# Editing a nanobody against a DUF3592 domain-containing protein

Target, a DUF3592 domain-containing protein from a Betaproteobacteria bacterium: MKRLIPLMLLPWIGYAISGEITKQYWFDGEVERMGNETRFSTLMVTYQQTIDPNKRVNCTVFNKNGKTIAGASKRSSAYIAHLSFKLKDKYRYQQVEVACE

Starting nanobody, numbered sequentially along its chain: QVQLQESGGGLVQAGGSLRLSCAASGTIRRIIFMGWYRQAPGKERELVAGIGSGGNTIYADSVKGRFTISRDNAKNTVYLQMNSLKPEDTAVYYCAVVEDTPSYNTPLEFYWGQGTQVTVSS

Co-folded model of the target and the binder:
């Protein structure tokens, strides 16, 4: 997605149609034993776009500092891609961001 | 790989009930999420209900109080009891499963059923 402050309407119209994350939610994981007990949480992401029903969608998860912590590539079915990530539980309580393209 | 067998769809009058079932089989590591999604014509596939291996649940707002999800971990089977059905519940219902992996900070695989039609007539 590209933003052009001087001419916000025209570039926005083009990019606003391409796709978006329509659903993003956390689902609790189980406790795992790894020396110290470590939990995980599952981040569920749904991405929808209108251009290619079989588009390969690439999604990246960033931590609060902008560092990449996970990524996935999925081919859409009927314009929709569903992705999930097994993340350490600490990221559920951080301000993570997800970007898909 | 995981294979999903759905059953229980059909035609029902408004106010009626249906129970969907989905059994997972094949080479299965631990299943951490089982759920139901639905897709009506011209709409996105949306989460209806999900249940984790520990029994925690999530529901779409539109079905809360009417639908109940449950699972039998021994059979790797998830159920959706749908009560007080409305015409707007008409959709293809897809079973979805997420299988665990040994690594952290990695993608998980979704597995999907073929879908079962639910039609609610007035």
């Amino acid at each position: 997605m590209k933003r052009l402050i001087p001419l916000m309407l025209l570039p926005w119209i083009g990019y606003a149609i391409s796709g978006e994350i329509t659903k993003q939610y956390w689902f609790d994981g189980e406790v795992e034993r790894m020396g110290n007990e470590t939990r995980f949480s599952t981040l569920m992401v749904t991405y929808q776009q209108t251009i290619d029903p079989n588009k390969r969608v690439n999604c990246t998860v960033f931590n609060k500092n902008g560092k990449t912590i996970a990524g996935a590539s999925k081919r859409s079915s009927a314009y929709i891609a569903h992705l999930s990530f097994k993340l350490k539980d600490k990221y559920r309580y951080q301000q993570v961001e997800v970007a898909c393209e | 790989q995981v294979q999903l067998q759905e059953s229980g769809g059909g035609l029902v009058q408004a106010g009626g009930s249906l129970r969907l079932s989905c059994a997972a089989s094949g080479t299965i590591r631990r299943i951490i999420f089982m759920g139901w999604y639905r897709q009506a014509p011209g709409k996105e596939r949306e989460l209806v209900a999900g249940i984790g291996s520990g029994g925690n649940t999530i529901y779409a707002d539109s079905v809360k109080g009417r639908f109940t999800i449950s699972r039998d971990n021994a059979k790797n089977t998830v159920y959706l009891q749908m009560n007080s059905l409305k015409p707007e519940d008409t959709a293809v219902y897809y079973c979805a499963v997420v299988e665990d992996t040994p690594s952290y900070n990695t993608p998980l695989e979704f597995y999907w059923g073929q879908g079962t039609q639910v039609t609610v007539s007035s």

All structures and binding effects here were computed predictions, not experimental findings.

## Y104G and F110P

With the starting nanobody as the template, Y104G plus F110P was predicted to be harmful. In the binder's CDR3 loop, Tyr104 had hydrogen-bonded to target Glu32 and lain against Thr38, Lys86 and Lys88, while Phe110 had covered target Met44 and His82 through Ser84. No reliable pose emerged, perhaps because both rings were gone.

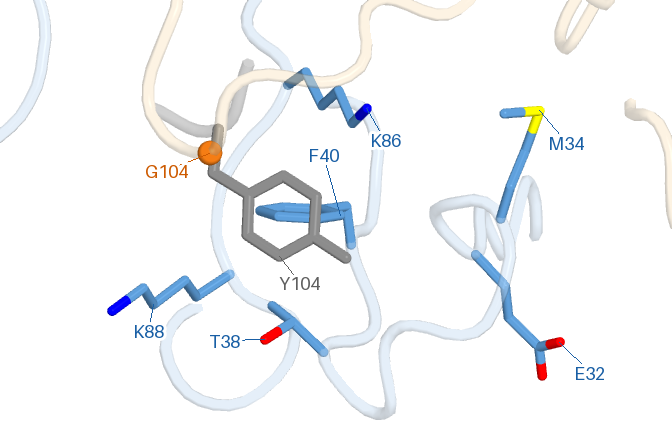
Y104G, with the old side chain gray, the new residue orange and target residues, including Glu32, Lys86 and Lys88, blue. These views use one predicted model apiece and draw its polar contacts as dashes; the text follows the consensus of the predictions, so the two can differ.

## F33M and N105F

Combining F33M with N105F was predicted to be very harmful. Phe33 in CDR1 had rested on target Phe27 and Met44, and Asn105 in CDR3 had hydrogen-bonded to the backbone of target Lys86 and Lys88. The variant could not be placed confidently, leaving the cause unresolved.

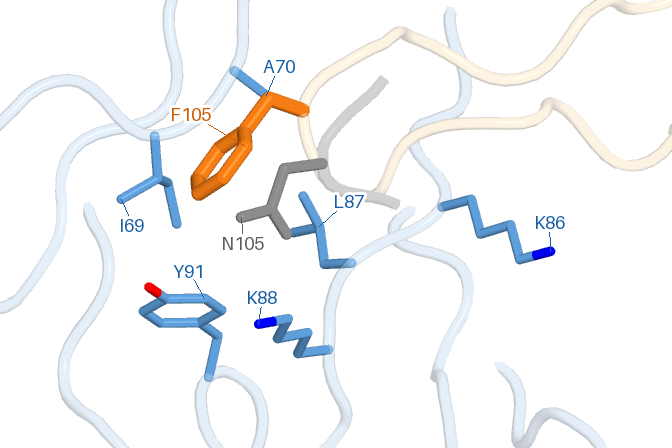
N105F laid onto the template's pose, beside target Lys86, Leu87 and Lys88.

## Y104G and N105R

Y104G with N105R was predicted to be severely harmful, and gave no dependable pose. Besides removing the tyrosine ring, it introduced a positive charge near target Lys86 and Lys88, where repulsion was a plausible cost.

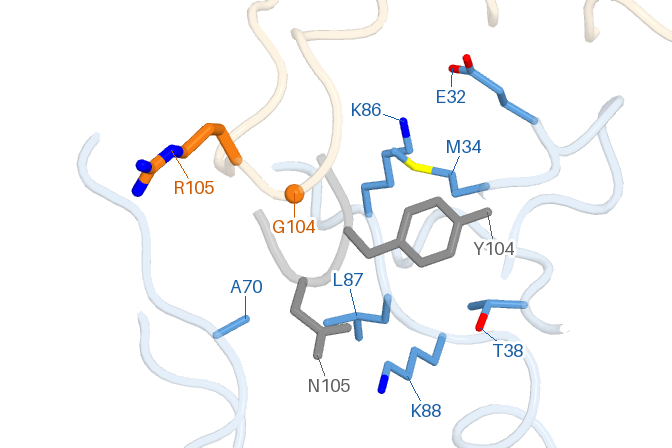
Y104G and N105R with target Glu32, Lys86 and Lys88.

## S53T and N105Y

The prediction for S53T and N105Y was strongly harmful. Ser53 in CDR2 had hydrogen-bonded to target Glu30, but the new contacts were uncertain. Another large replacement for binder Asn105 had fared badly, suggesting a preference for something compact. The starting design remained the template.

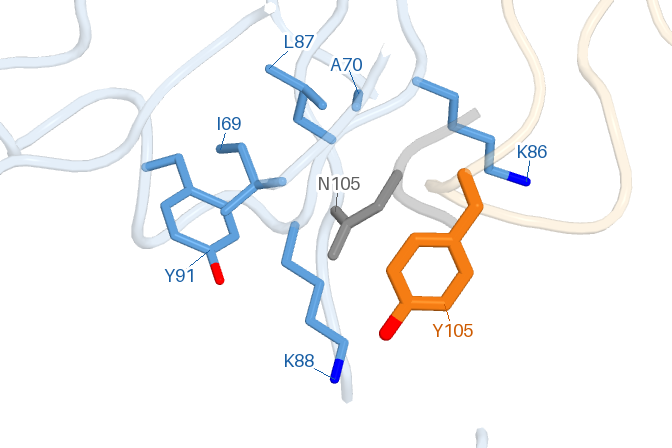
N105Y overlaid on the template's pose, near target Ile69, Lys88 and Tyr91.

## N56S, Y104F, N105D and T106V

Together, N56S, Y104F, N105D and T106V were predicted to be helpful, and all entered the template. Binder Asp105 kept asparagine's hydrogen bonds, reached target Ile69 and added a salt bridge to Lys88. That charge pairing may have driven the gain, though it was not isolated.

Binder Phe104 lost the hydrogen bond to target Glu32 but lay against Phe40, Lys86 and Lys88. Binder Val106 preserved the backbone bond to target Lys86, while Ser56 in CDR2 only grazed target Phe27, where asparagine had packed, and Asp28.

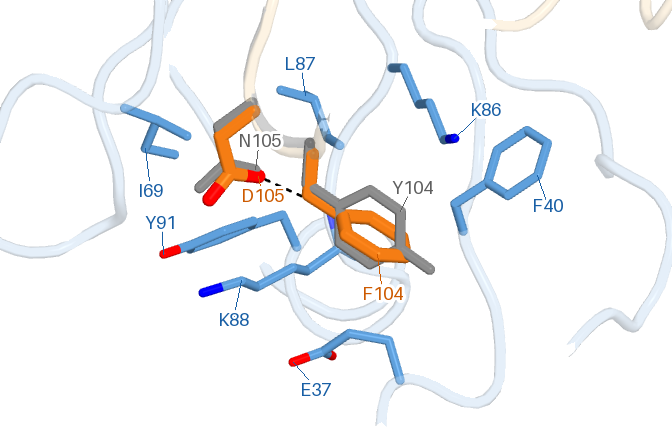
Y104F and N105D among target Phe40, Ile69, Lys86 and Lys88.

## S53F and E109Y

S53F plus E109Y was predicted to be harmless, with essentially no change, and was not kept. Binder position 53 only skimmed target Glu30 with either side chain. Binder Tyr109 traded the salt bridge to target Lys74 for a faint contact with Ser84, suggesting that the bridge was dispensable here.

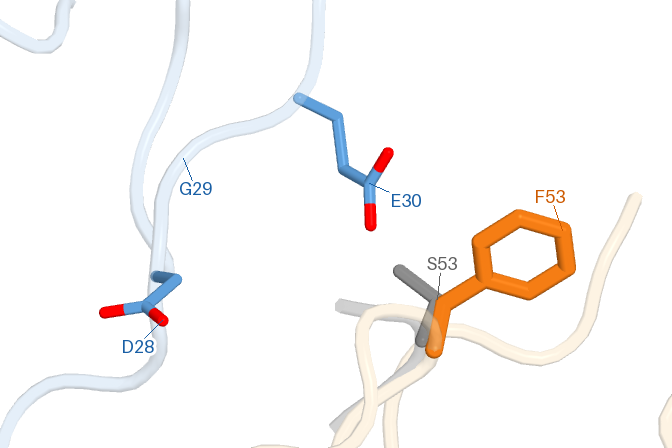
S53F beside target Asp28, Gly29 and Glu30.

## V98S and D100T

The variant carrying V98S and D100T was predicted to be very harmful. In CDR3, Val98 had leaned on target Ser84, and Asp100 had paired with target Lys86 despite the like charge of nearby Glu32. No trustworthy pose remained; losing the salt bridge may have outweighed any relief from repulsion.

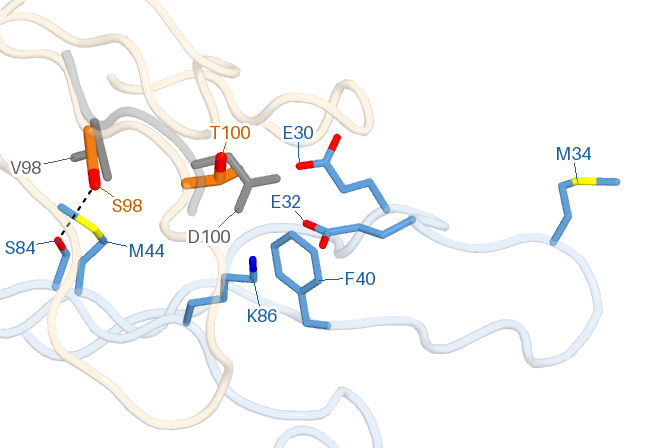
D100T and V98S with target Glu32, Ser84 and Lys86.

## P107G and F110P

P107G paired with F110P was predicted to be helpful, giving a new template. Binder Gly107 exchanged proline's packing on target Ala72 and Phe85 for a backbone hydrogen bond with Gly71. Binder Pro110 only brushed the patch that phenylalanine had covered.

Elsewhere, binder Gly54 and Ser56 gained hydrogen bonds to the backbone of target Asp28. Target Lys86 gained packing from binder Ile32 and lost it from Leu108, and binder Glu44 left target Gln48. The nanobody seemed to have resettled. In hindsight, Y104G looked the likelier culprit in the first variant.

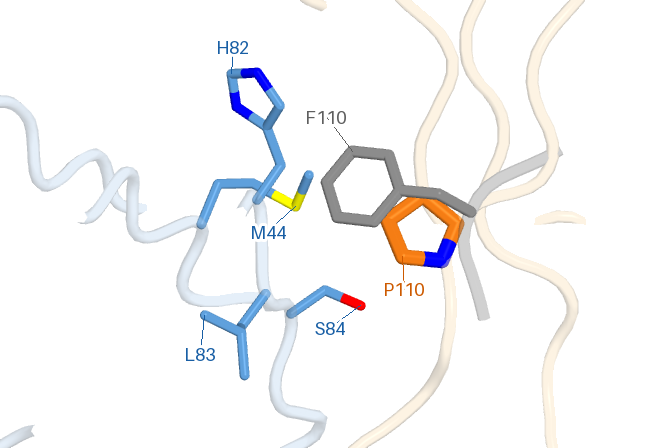
F110P facing target Met44, His82, Leu83 and Ser84.

## G52E and D105E

G52E and D105E were predicted to be highly harmful, and no convincing pose was found. Binder Gly52 had sat close to target Phe27 and Asp28, where glutamate could bring crowding and repulsion. Binder Glu105 kept its charge but may have been too long to reproduce aspartate's bonds with target Lys88.

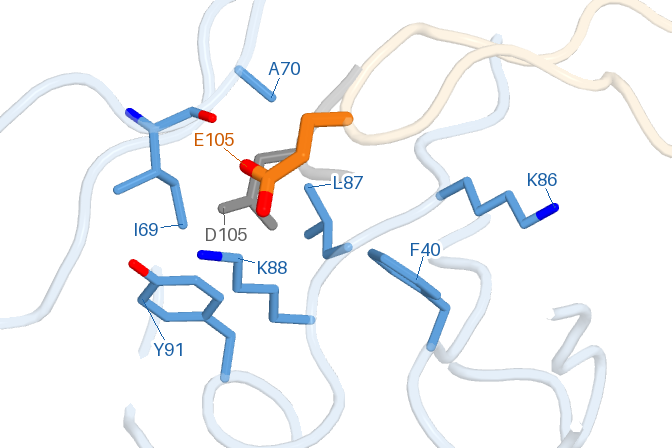
D105E near target Ile69, Lys88 and Tyr91.

## I58M and E109W

For I58M with E109W, the prediction was harmful. Met58 in CDR2 touched target Tyr25 and Phe27, as isoleucine had. Binder Trp109 replaced the salt bridge to target Lys74 with packing against Ser73 and Lys74. Because the earlier tyrosine variant had tolerated losing that bridge, tryptophan's bulk or methionine's flexibility seemed a better explanation.

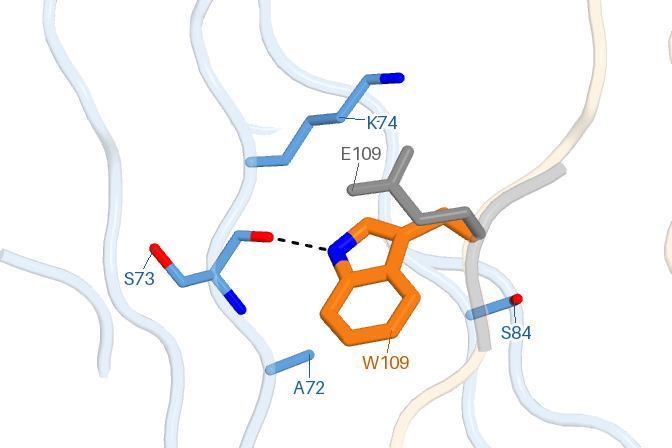
E109W alongside target Ser73 and Lys74.

## I58G, T101D, F104G and G107A

As a group, I58G, T101D, F104G and G107A were predicted to be very harmful. The new glycines removed side chains that had contacted target Tyr25 and Phe27 on one side and Phe40 and Lys88 on another. Binder Thr101 and Gly107 had made backbone hydrogen bonds to target Lys86 and Gly71, respectively. Without a reliable pose, lost packing was only a likely cause.

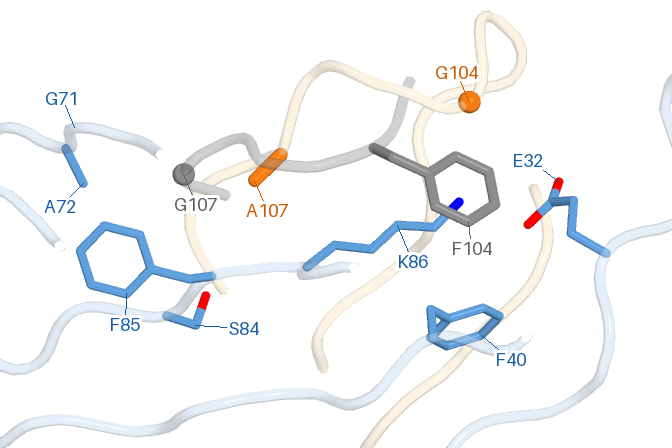
F104G and G107A laid onto the template's pose, with target Phe40, Gly71 and Lys86.

## I51R and L108S

I51R plus L108S was predicted to be strongly harmful. Local contacts explained little: binder position 51 still grazed target Phe27, and binder Ser108 kept the backbone bonds to target Ser84 and added a side-chain bond. However, binder Asp105 lost its salt bridge to target Lys88, and binder Ser103 its bond to target Lys86. These losses may have outweighed new packing by binder Val98 and Pro110.

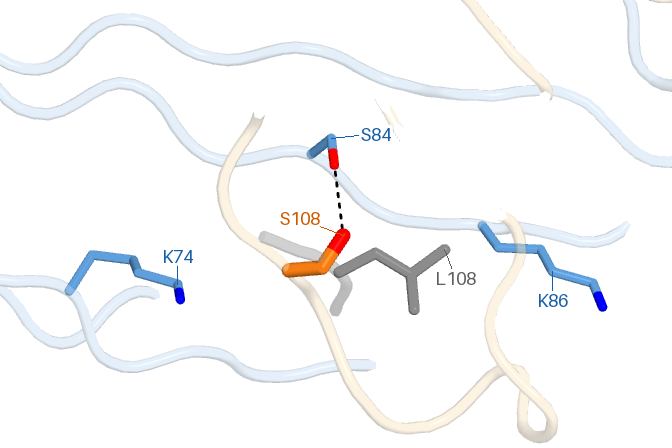
L108S with target Lys74, Ser84 and Lys86.

## V98I, F104D, V106T and G107Y

The CDR3 edits V98I, F104D, V106T and G107Y were predicted to be severely harmful, leaving the pose uncertain. Binder Val98 had touched target Met44, and binder Val106 had bonded to target Lys86, but their replacements were modest. Likelier problems were an acid replacing the ring near target Glu32 and a tyrosine crowding the backbone contact with target Gly71.

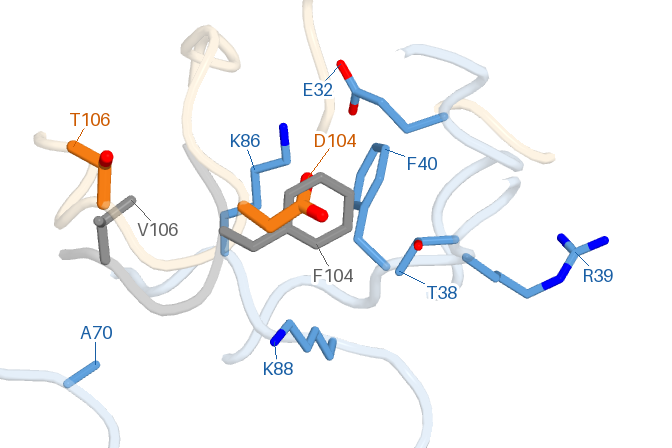
F104D and V106T overlaid on the template's pose, near target Glu32, Phe40 and Lys86.

## E99D and P102G

E99D with P102G was predicted to be helpful, and both were carried forward. Binder position 99 had no lasting target contact before or after. Binder Gly102 brushed target Lys86, as proline had, and also Glu32. The benefit was probably indirect, through loop shape: binder Ser53 gained a hydrogen bond to target Glu30, while target Lys86 gained packing from binder Asp100 and lost its bond to Thr101.

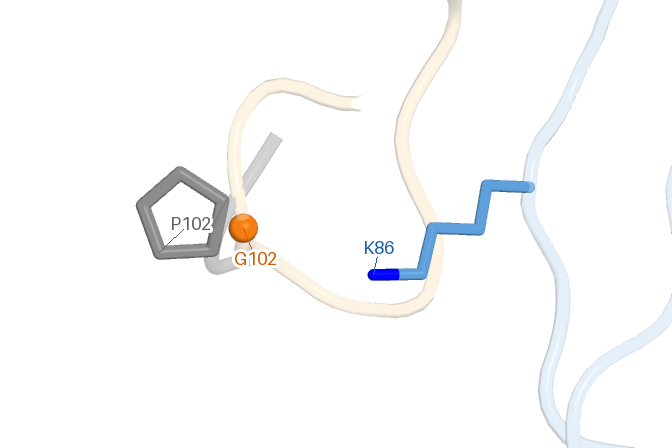
P102G beside target Lys86.

## F33Y, G54Y, S103W and L108Q

Introducing F33Y, G54Y, S103W and L108Q was predicted to be very harmful. Binder Phe33 had rested on target Phe27 and Met44, while binder Gly54, Ser103 and Leu108 had bonded through their backbones to target Asp28, Lys86 and Ser84, respectively. Large rings may have obstructed these close approaches, but no dependable pose showed how.

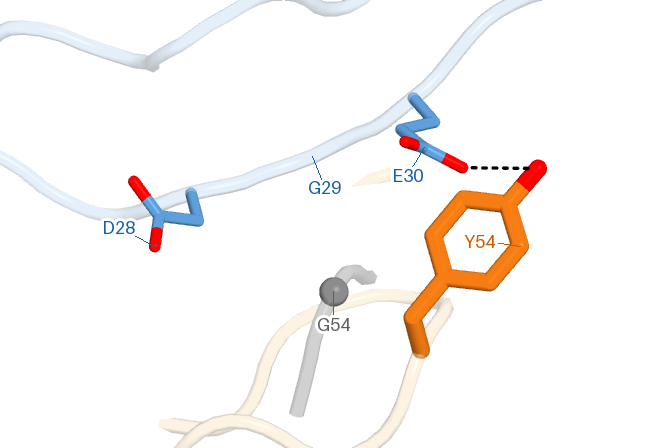
G54Y next to target Asp28, Gly29 and Glu30.

## R29K, R30Q, S56Y and S103D

R29K, R30Q, S56Y and S103D were together predicted to be highly harmful. In CDR1, Arg29 had skimmed target Glu32 and Arg30 had formed a salt bridge with it. Binder Ser56 and Ser103 had hydrogen-bonded to target Asp28 and Lys86, respectively. The pose was unresolved, but the lost bridge and crowding by Tyr56 were plausible causes.

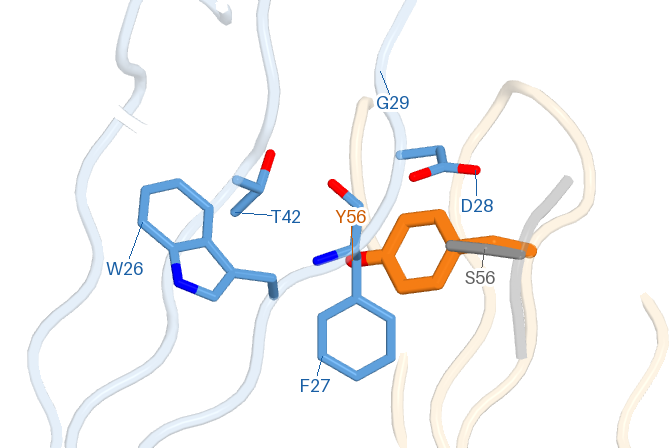
S56Y laid onto the template's pose, by target Trp26, Phe27 and Asp28.

## The best design and what the predictions favored

The best design carried N56S, E99D, P102G, Y104F, N105D, T106V, P107G and F110P, and was predicted to be far better than the start.

Its sequence: QVQLQESGGGLVQAGGSLRLSCAASGTIRRIIFMGWYRQAPGKERELVAGIGSGGSTIYADSVKGRFTISRDNAKNTVYLQMNSLKPEDTAVYYCAVVDDTGSFDVGLEPYWGQGTQVTVSS

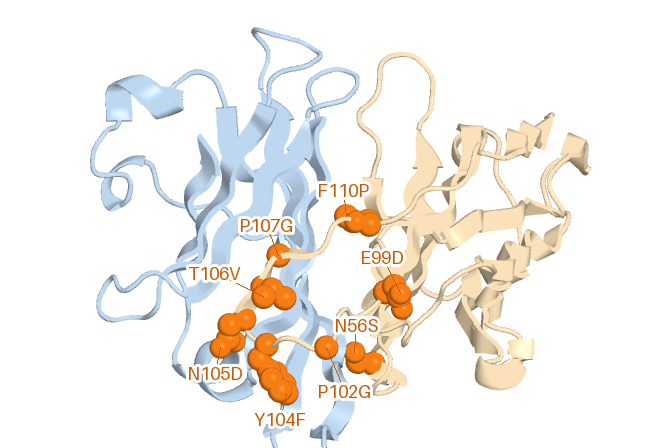
The final complex, with the target pale blue, the binder pale orange and the changed side chains as orange spheres.

The predictions favored a CDR3 whose backbone at positions 105 to 108 paired with target Lys86, Gly71 and Ser84. Around it, they favored an aromatic ring at binder position 104 and short acids at 100 and 105, facing target Lys86 and Lys88. Hydrophobic binder Ile32, Phe33, Ile58 and Val98 covered target Tyr25, Phe27, Phe40 and Met44, while framework Tyr37 and Trp112 met target His82. Binder Arg30 complemented target Glu32, and small residues at binder positions 54, 56 and 107 suited close approaches to the target's backbone.

Since no edit was tested alone, these preferences remained inferences. The predictions disfavored variants that removed the ring at binder position 104, lengthened 105, neutralized 30 or 100, made 108 polar, or put bulk at 52, 54, 56 or 107.